# Side-chain choices in a nanobody against a TfoX/Sxy regulator

The site on this TfoX/Sxy family regulator of competence genes, from Pseudomonadota, posed a mixed chemical problem. Nonpolar side chains lay among charged ones on a largely helical surface, so a binder had to cover the former without stranding the latter away from water. All structures and binding effects described here were computed, not measured.

Target sequence: MSLDTARARALEIAIQLGSLGTITVSRFFGGAALLADGVQFAFVIKGSLYLRVNEESRPAFEALGAAPFSYAGRSKSVTVASYYEAPAEIVDDADELRNWAARSRQAALAALTRKPRPKRQRWG

Starting nanobody: QLQLVESGGGLVQAGGSMRLSCAASRNIRFLVIGWHRQAPGKQRELVAKIFGTRTDYADSVKGRFTISRDNTKNTVYLQMNSLKVEDTAVYYCAARRPFAPPEYWGQGTQVTVSS

The predicted pose of the binder on its target:
């Protein structure tokens, strides 16, 4: 997946997400990041959309079988537990994409405030 | 928009088994599907829920009830074993988005457990 392809895909997704605020796209490693009002909440790498998660939202992604973003490090894979791959069925459904991306925007904003881990969670 | 239709209820003897079905009118993969029940004079209570690979049960039914689904049929099942008179209730199927209250309800199916 070329950088031009990742940027093009991110721009397509950004168009669908205008209701979340001013959505911008910037370079991000080997792909493109999506930012809402300057806060990164997602990125596209190698054709996959990755959405920011927190302790409240991560279980829902895991329940769907989604995996965290990972890449090859110096000696082994590095896992980025704050970003999970969005299932294709979510990305391809505008209503689902907006719903899950809104949750990811909330998680990204919460990370700026460094909230304590919640003891109780609503799953699903 | 989304229709849920429960079936499989009826009369069953205590100690018996029964399977309820909740048929959805469209894809439910990204919805939390729950079975709730309401006995006469009591509040409606969650019995079991399923989302993706995760399930959860009320303490009163753990070990006796199993929730499952068939995504190819957009259907969720509640297998109820070792039924007790206390399980007598109208059983409702409900659907919701994650992190939201139930948005859609079926009309319910009566389960009556006789001694």
């Amino acid at each position: 997946m070329s950088l031009d392809t990742a940027r093009a895909r991110a721009l397509e997704i950004a168009i669908q997400l205008g209701s979340l605020g001013t959505i911008t796209v910037s370079r991000f490693f080997g792909g493109a990041a999506l930012l809402a009002d300057g806060v990164q909440f997602a990125f596209v790498i190698k054709g996959s959309l990755y959405l920011r998660v927190n302790e409240e939202s991560r279980p829902a992604f895991e329940a769907l079988g989604a995996a965290p973003f990972s890449y090859a490090g110096r000696s082994k894979s590095v896992t980025v537990a704050s970003y999970y791959e969005a299932p294709a069925e979510i990305v391809d459904d505008a209503d689902e994409l907006r719903n899950w991306a809104a949750r990811s925007r909330q998680a990204a904003l919460a990370a700026l405030t460094r909230k304590p881990r919640p003891k109780r969670q609503r799953w699903g | 928009q989304l229709q849920l239709v429960e079936s499989g209820g009826g009369l069953v003897q205590a100690g018996g088994s029964m399977r309820l079905s909740c048929a959805a009118s469209r894809n439910i993969r990204f919805l939390v599907i729950g079975w709730h029940r309401q006995a006469p004079g009591k509040q409606r209570e969650l019995v079991a829920k399923i989302f993706g690979t995760r399930t959860d049960y009320a303490d009163s039914v753990k070990g006796r009830f199993t929730i499952s689904r068939d995504n190819t049929k957009n259907t969720v099942y509640l297998q109820m074993n070792s039924l007790k008179v206390e399980d007598t209730a109208v059983y409702y199927c409900a659907a919701r988005r994650p992190f939201a209250p139930p948005e859609y309800w079926g009309q319910g199916t009566q389960v009556t457990v006789s001694s």

Residues belong to the nanobody unless marked as the target's; CDR1, CDR2 and CDR3 are its binding loops.

## Round 1: arginine 29 to lysine, proline 98 to asparagine, alanine 100 to glutamine

Arg29 in CDR1 formed a salt bridge with target Glu89. In CDR3, Pro98 lay against target Trp100 and Gly124, while Ala100 had no steady partner. Together, the edits were predicted to improve binding and were kept. Lys29 preserved the bridge, and both Gln100 and the Asn98 backbone hydrogen-bonded to target Asn99. Those bonds may explain the gain, though no single edit could be credited.

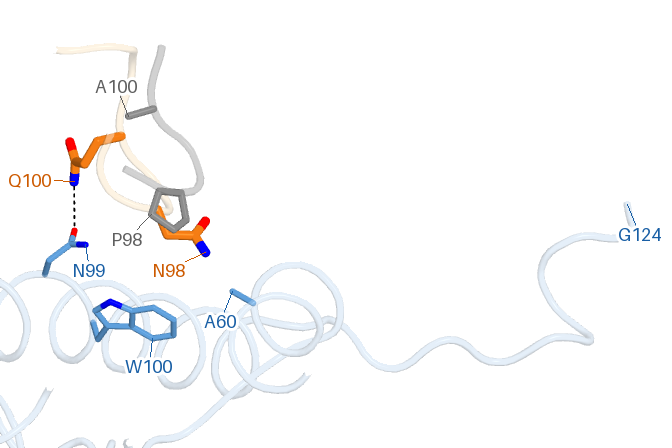
Proline 98 to asparagine and alanine 100 to glutamine, with old side chains gray, new ones orange and target residues, including Asn99 and Trp100, blue. The close-ups each come from a single predicted structure, whose polar contacts are dashed; the text follows the consensus of the predictions, so the two can differ.

## Round 2: arginine 54 to tryptophan, phenylalanine 99 to valine

Arg54 in CDR2 touched target Ala63, and Phe99 in CDR3 rested against target Ser57, Ala60, Trp100 and Arg103. The modelled interaction got far weaker, and both edits were dropped. The variant could not be placed reliably. Losing the phenyl ring was a plausible cause, but so was the added bulk at position 54.

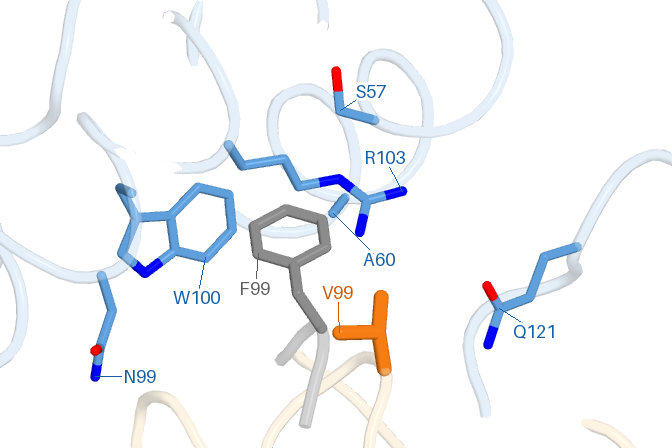
Phenylalanine 99 to valine, near target Ser57, Ala60, Trp100 and Arg103.

## Round 3: phenylalanine 30 to methionine, phenylalanine 99 to histidine

Phe30 in CDR1 covered target Leu64, Glu89 and Ile90, while Phe99 occupied its patch beside target Trp100. This pair was predicted to be strongly deleterious and was discarded. No dependable binding geometry emerged. Flexible methionine and polar histidine may have loosened two nonpolar contacts at once.

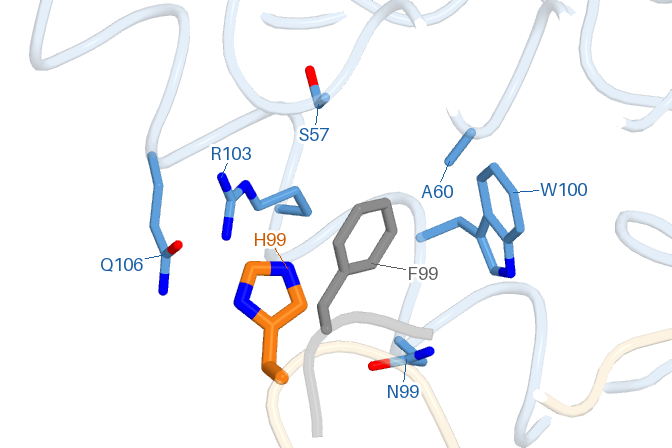
Phenylalanine 99 to histidine, overlaid on the earlier pose near target Trp100 and Arg103.

## Round 4: glycine 52 to serine, arginine 97 to lysine

Gly52 in CDR2 grazed target Ala63 and Leu64, and Arg97 in CDR3 formed a salt bridge with target Asp95. Predicted binding weakened sharply, so neither edit was kept. The variant's position was uncertain, leaving the cause open. Serine may have crowded its loop, or the shorter lysine may have paired less well with the acid.

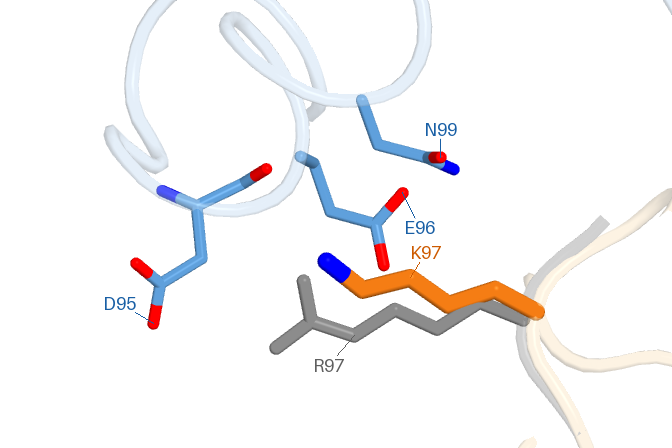
Arginine 97 to lysine, overlaid on the earlier pose near target Asp95 and Glu96.

## Round 5: asparagine 98 to valine

Asn98 bonded to target Asn99 through its backbone. The edit was predicted to strengthen binding and entered the best design so far. Val98 retained that bond and added contact with target Trp100. A nonpolar side chain probably suited the indole ring better than an amide, though backbone preferences may also have mattered.

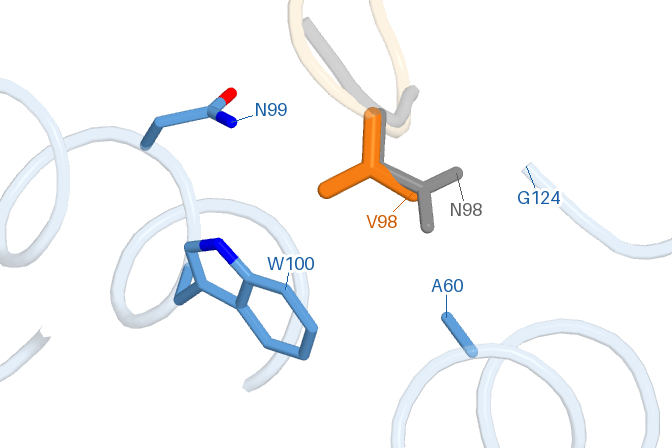
Asparagine 98 to valine, near target Asn99 and Trp100.

## Round 6: valine 98 to proline

Val98 engaged target Asn99 and Trp100. Proline was predicted to impair binding severely, and valine stayed. Both contacts survived, so they did not explain the loss. Proline's ring restricts the backbone and may have strained CDR3.

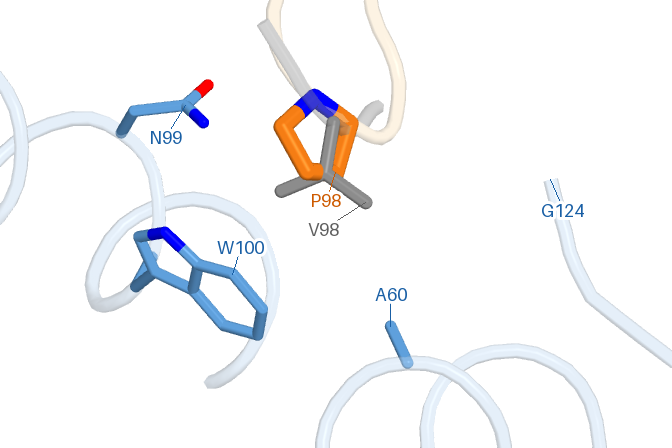
Valine 98 to proline, near target Asn99 and Trp100.

## Round 7: lysine 29 to arginine, isoleucine 33 to methionine, valine 98 to proline

Lys29 paired with target Glu89, Ile33 in CDR1 had no steady target contact, and Val98 met target Asn99 and Trp100. The modelled interaction became much weaker, and the set was rejected. Contacts at all three positions were unchanged. Proline alone had sufficed for a large loss, so little could be inferred about its companions.

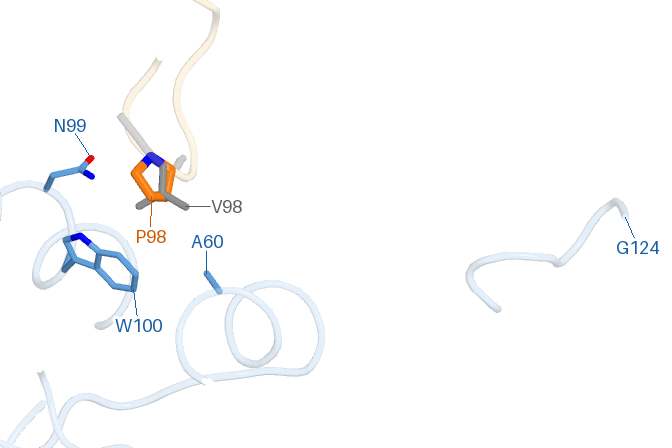
Valine 98 to proline, with target Ala60, Asn99, Trp100 and Gly124.

## Round 8: lysine 49 to methionine, arginine 96 to alanine, phenylalanine 99 to glutamine

Lys49 in CDR2 leaned on target Trp123, Arg96 in CDR3 hydrogen-bonded to the backbone of target Gly124, and Phe99 covered its helical patch. The combination was predicted to be highly deleterious and was not kept.

Met49 still touched target Trp123, Ala96 had no steady partner, and Gln99 traded the patch for a hydrogen bond with target Glu56. The nanobody shifted and lost its bonds to target Asn99. This suggested that Phe99, Arg96 or both had helped position CDR3.

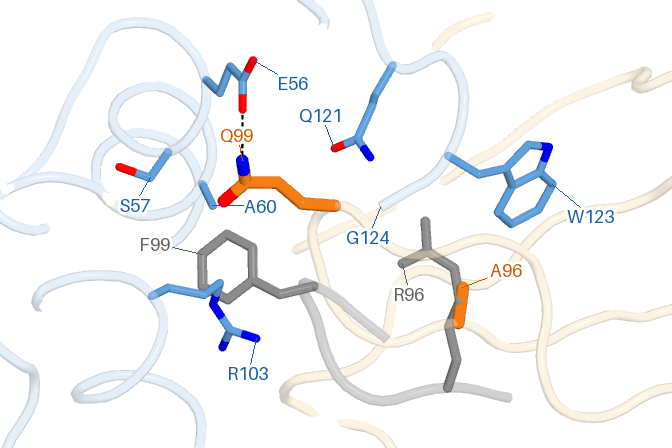
Phenylalanine 99 to glutamine and arginine 96 to alanine, near target Glu56, Arg103 and Gly124.

## Round 9: arginine 54 to asparagine

In the best design so far, Arg54 lay against target Trp123. The edit was predicted to be neutral and was not adopted. Asn54 touched target Ala63 and Trp123, suggesting that neither arginine's charge nor its length was essential.

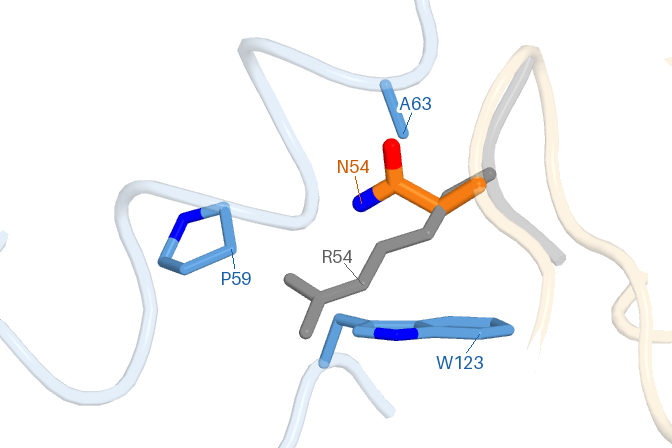
Arginine 54 to asparagine, near target Ala63 and Trp123.

## Round 10: phenylalanine 30 to tryptophan

Phe30 sat against target Leu64, Pro87, Glu89 and Ile90. Tryptophan was predicted to weaken binding, so phenylalanine remained. The larger ring reached the same residues and may simply have fitted them less comfortably.

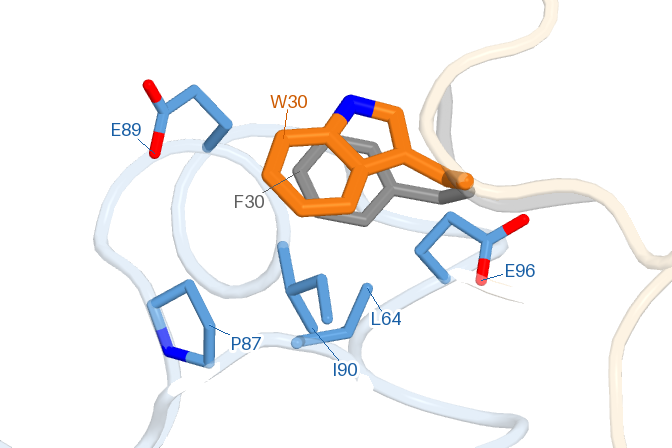
Phenylalanine 30 to tryptophan, near target Leu64, Pro87, Glu89 and Ile90.

## Round 11: valine 98 to tyrosine

Val98 contacted target Trp100 and bonded to target Asn99. Predicted binding stayed about the same, and valine was retained. Tyr98 kept the backbone bond but lay against target Ala60, Trp123 and Gly124 instead. Lys49 gained a hydrogen bond to the backbone of target Trp123, while Phe99 lost contact with target Ala60. Gains and losses may have cancelled.

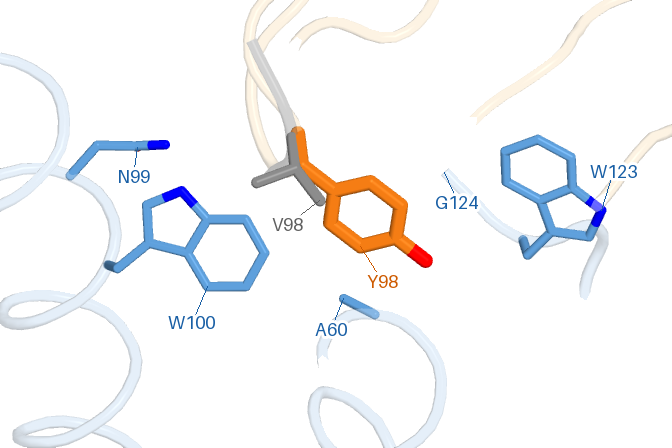
Valine 98 to tyrosine, near target Ala60, Trp100 and Trp123.

## Round 12: phenylalanine 99 to leucine

Phe99 spanned target Ser57, Ala60, Trp100 and Arg103. With leucine, the modelled interaction got far weaker, and the edit was discarded. No trustworthy arrangement of the complex was found. This isolated change implied that hydrophobicity alone was insufficient and that the broad, flat ring mattered.

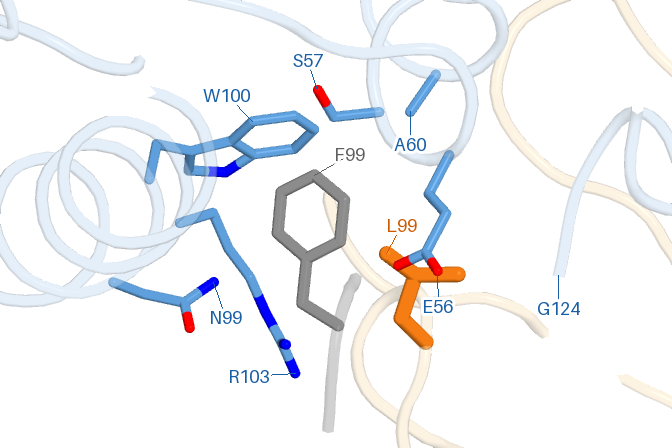
Phenylalanine 99 to leucine, near target Ser57, Ala60, Trp100 and Arg103.

## Round 13: threonine 53 to leucine

Thr53 in CDR2 hydrogen-bonded to the backbone of target Ala63 through both backbone and side chain. The prediction was neutral, leaving threonine in place. Leu53 kept the backbone bond and rested on that alanine, while Arg96 lost its bond to target Gly124. Nonpolar contact may have offset the lost bonds.

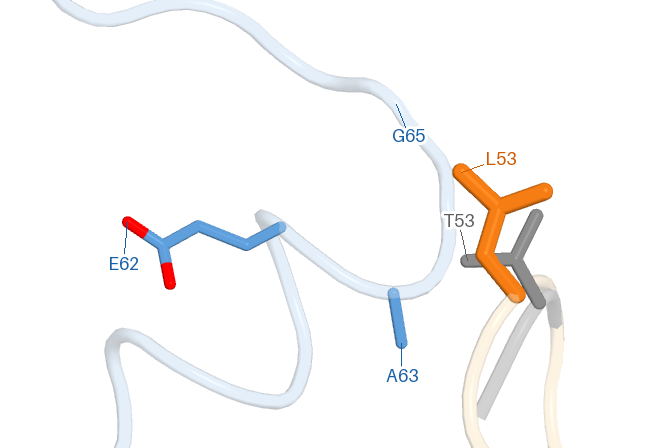
Threonine 53 to leucine, near target Glu62, Ala63 and Gly65.

## Round 14: lysine 29 to arginine, phenylalanine 30 to leucine

Lys29 paired with target Glu89, beside Phe30 on target Leu64, Pro87, Glu89 and Ile90. These edits were predicted to be beneficial, and both were carried forward. Arg29 kept the salt bridge, lay along the same glutamate and hydrogen-bonded to the backbone of target Leu64. Leu30 exchanged target Pro87 for target Glu96. Arginine's extra hydrogen-bond donors, leucine's smaller size or both could have helped.

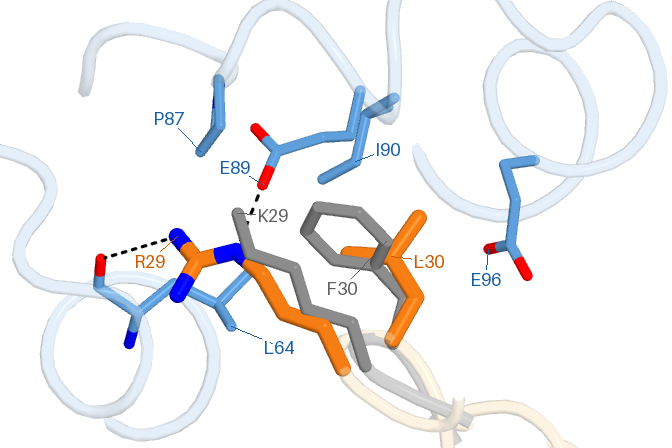
Lysine 29 to arginine and phenylalanine 30 to leucine, near target Leu64, Glu89 and Ile90.

## Round 15: glycine 52 to valine, phenylalanine 99 to aspartate

Gly52 brushed target Ala63, and Phe99 held its patch by target Trp100 and Arg103. The pair was predicted to impair binding greatly and was dropped. Val52 contacted target Ala63 and Leu64, while Asp99 formed a salt bridge with target Arg103 but approached the like charge of target Glu56. The bonds to target Asn99 vanished, as did the bond from Thr53's backbone. Repulsion, ring loss or crowding by valine probably outweighed the new bridge.

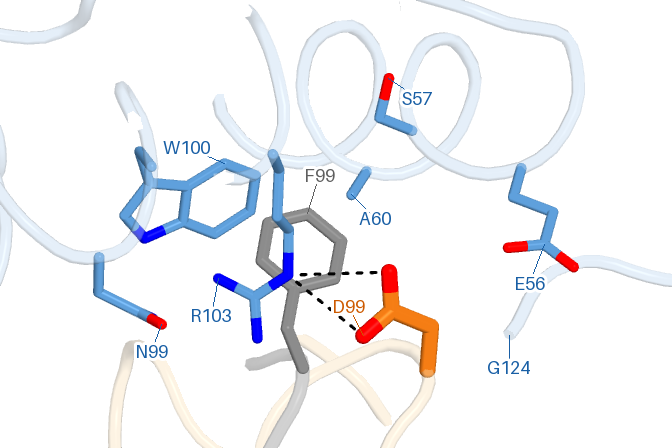
Phenylalanine 99 to aspartate, near target Glu56 and Arg103.

## Round 16: proline 102 to glutamate

Pro102 in CDR3 made no lasting target contact. The modelled interaction got stronger, and the edit was kept. Glu102 also lacked a steady partner, but Arg97 gained a salt bridge with target Glu96 and Gln100 settled against target Asn99. The effect was probably indirect, perhaps through a less constrained loop.

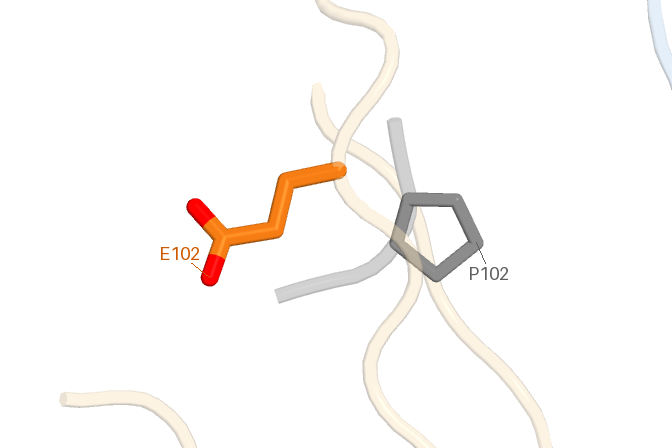
Proline 102 to glutamate, with no target residue close enough to draw.

## The resulting design

The round 16 variant was the best overall and was predicted to bind far more strongly than the start. Its net edits were phenylalanine 30 to leucine, proline 98 to valine, alanine 100 to glutamine and proline 102 to glutamate.

Final nanobody: QLQLVESGGGLVQAGGSMRLSCAASRNIRLLVIGWHRQAPGKQRELVAKIFGTRTDYADSVKGRFTISRDNTKNTVYLQMNSLKVEDTAVYYCAARRVFQPEEYWGQGTQVTVSS

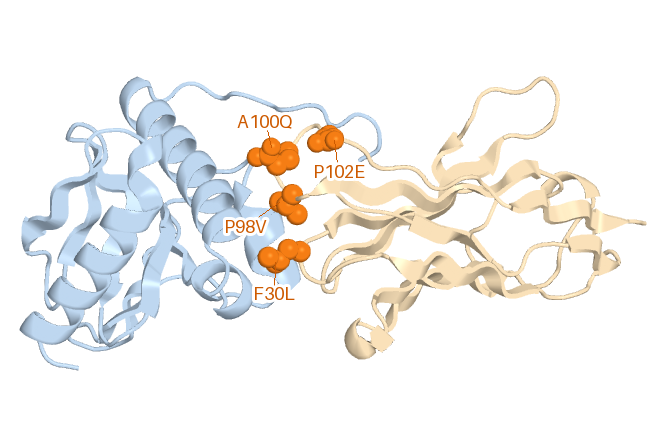
The final complex, with the target pale blue, the nanobody pale orange and side chains that differ from the start as orange spheres.

## What this target wants from a binder

The predictions most consistently favored phenylalanine at position 99, against target Ser57, Ala60, Trp100 and Arg103. Every variant lacking it fared far worse, although only leucine was tried alone. Around it, they favored Arg97 facing target Asp95 and Glu96, Val98 on target Trp100, Gln100 bonding to target Asn99, and glutamate over proline at 102.

In CDR1, the preferred pair was Arg29 beside target Glu89 and Leu30 on target Leu64 and Ile90. In CDR2, Phe51 covered target Ala60, Ala63, Leu64 and Trp100 but was never varied, while positions 53 and 54 each tolerated a substitution. The predictions argued against proline at 98 and tryptophan at 30 and, less certainly, against replacing Gly52, which was only changed alongside other edits.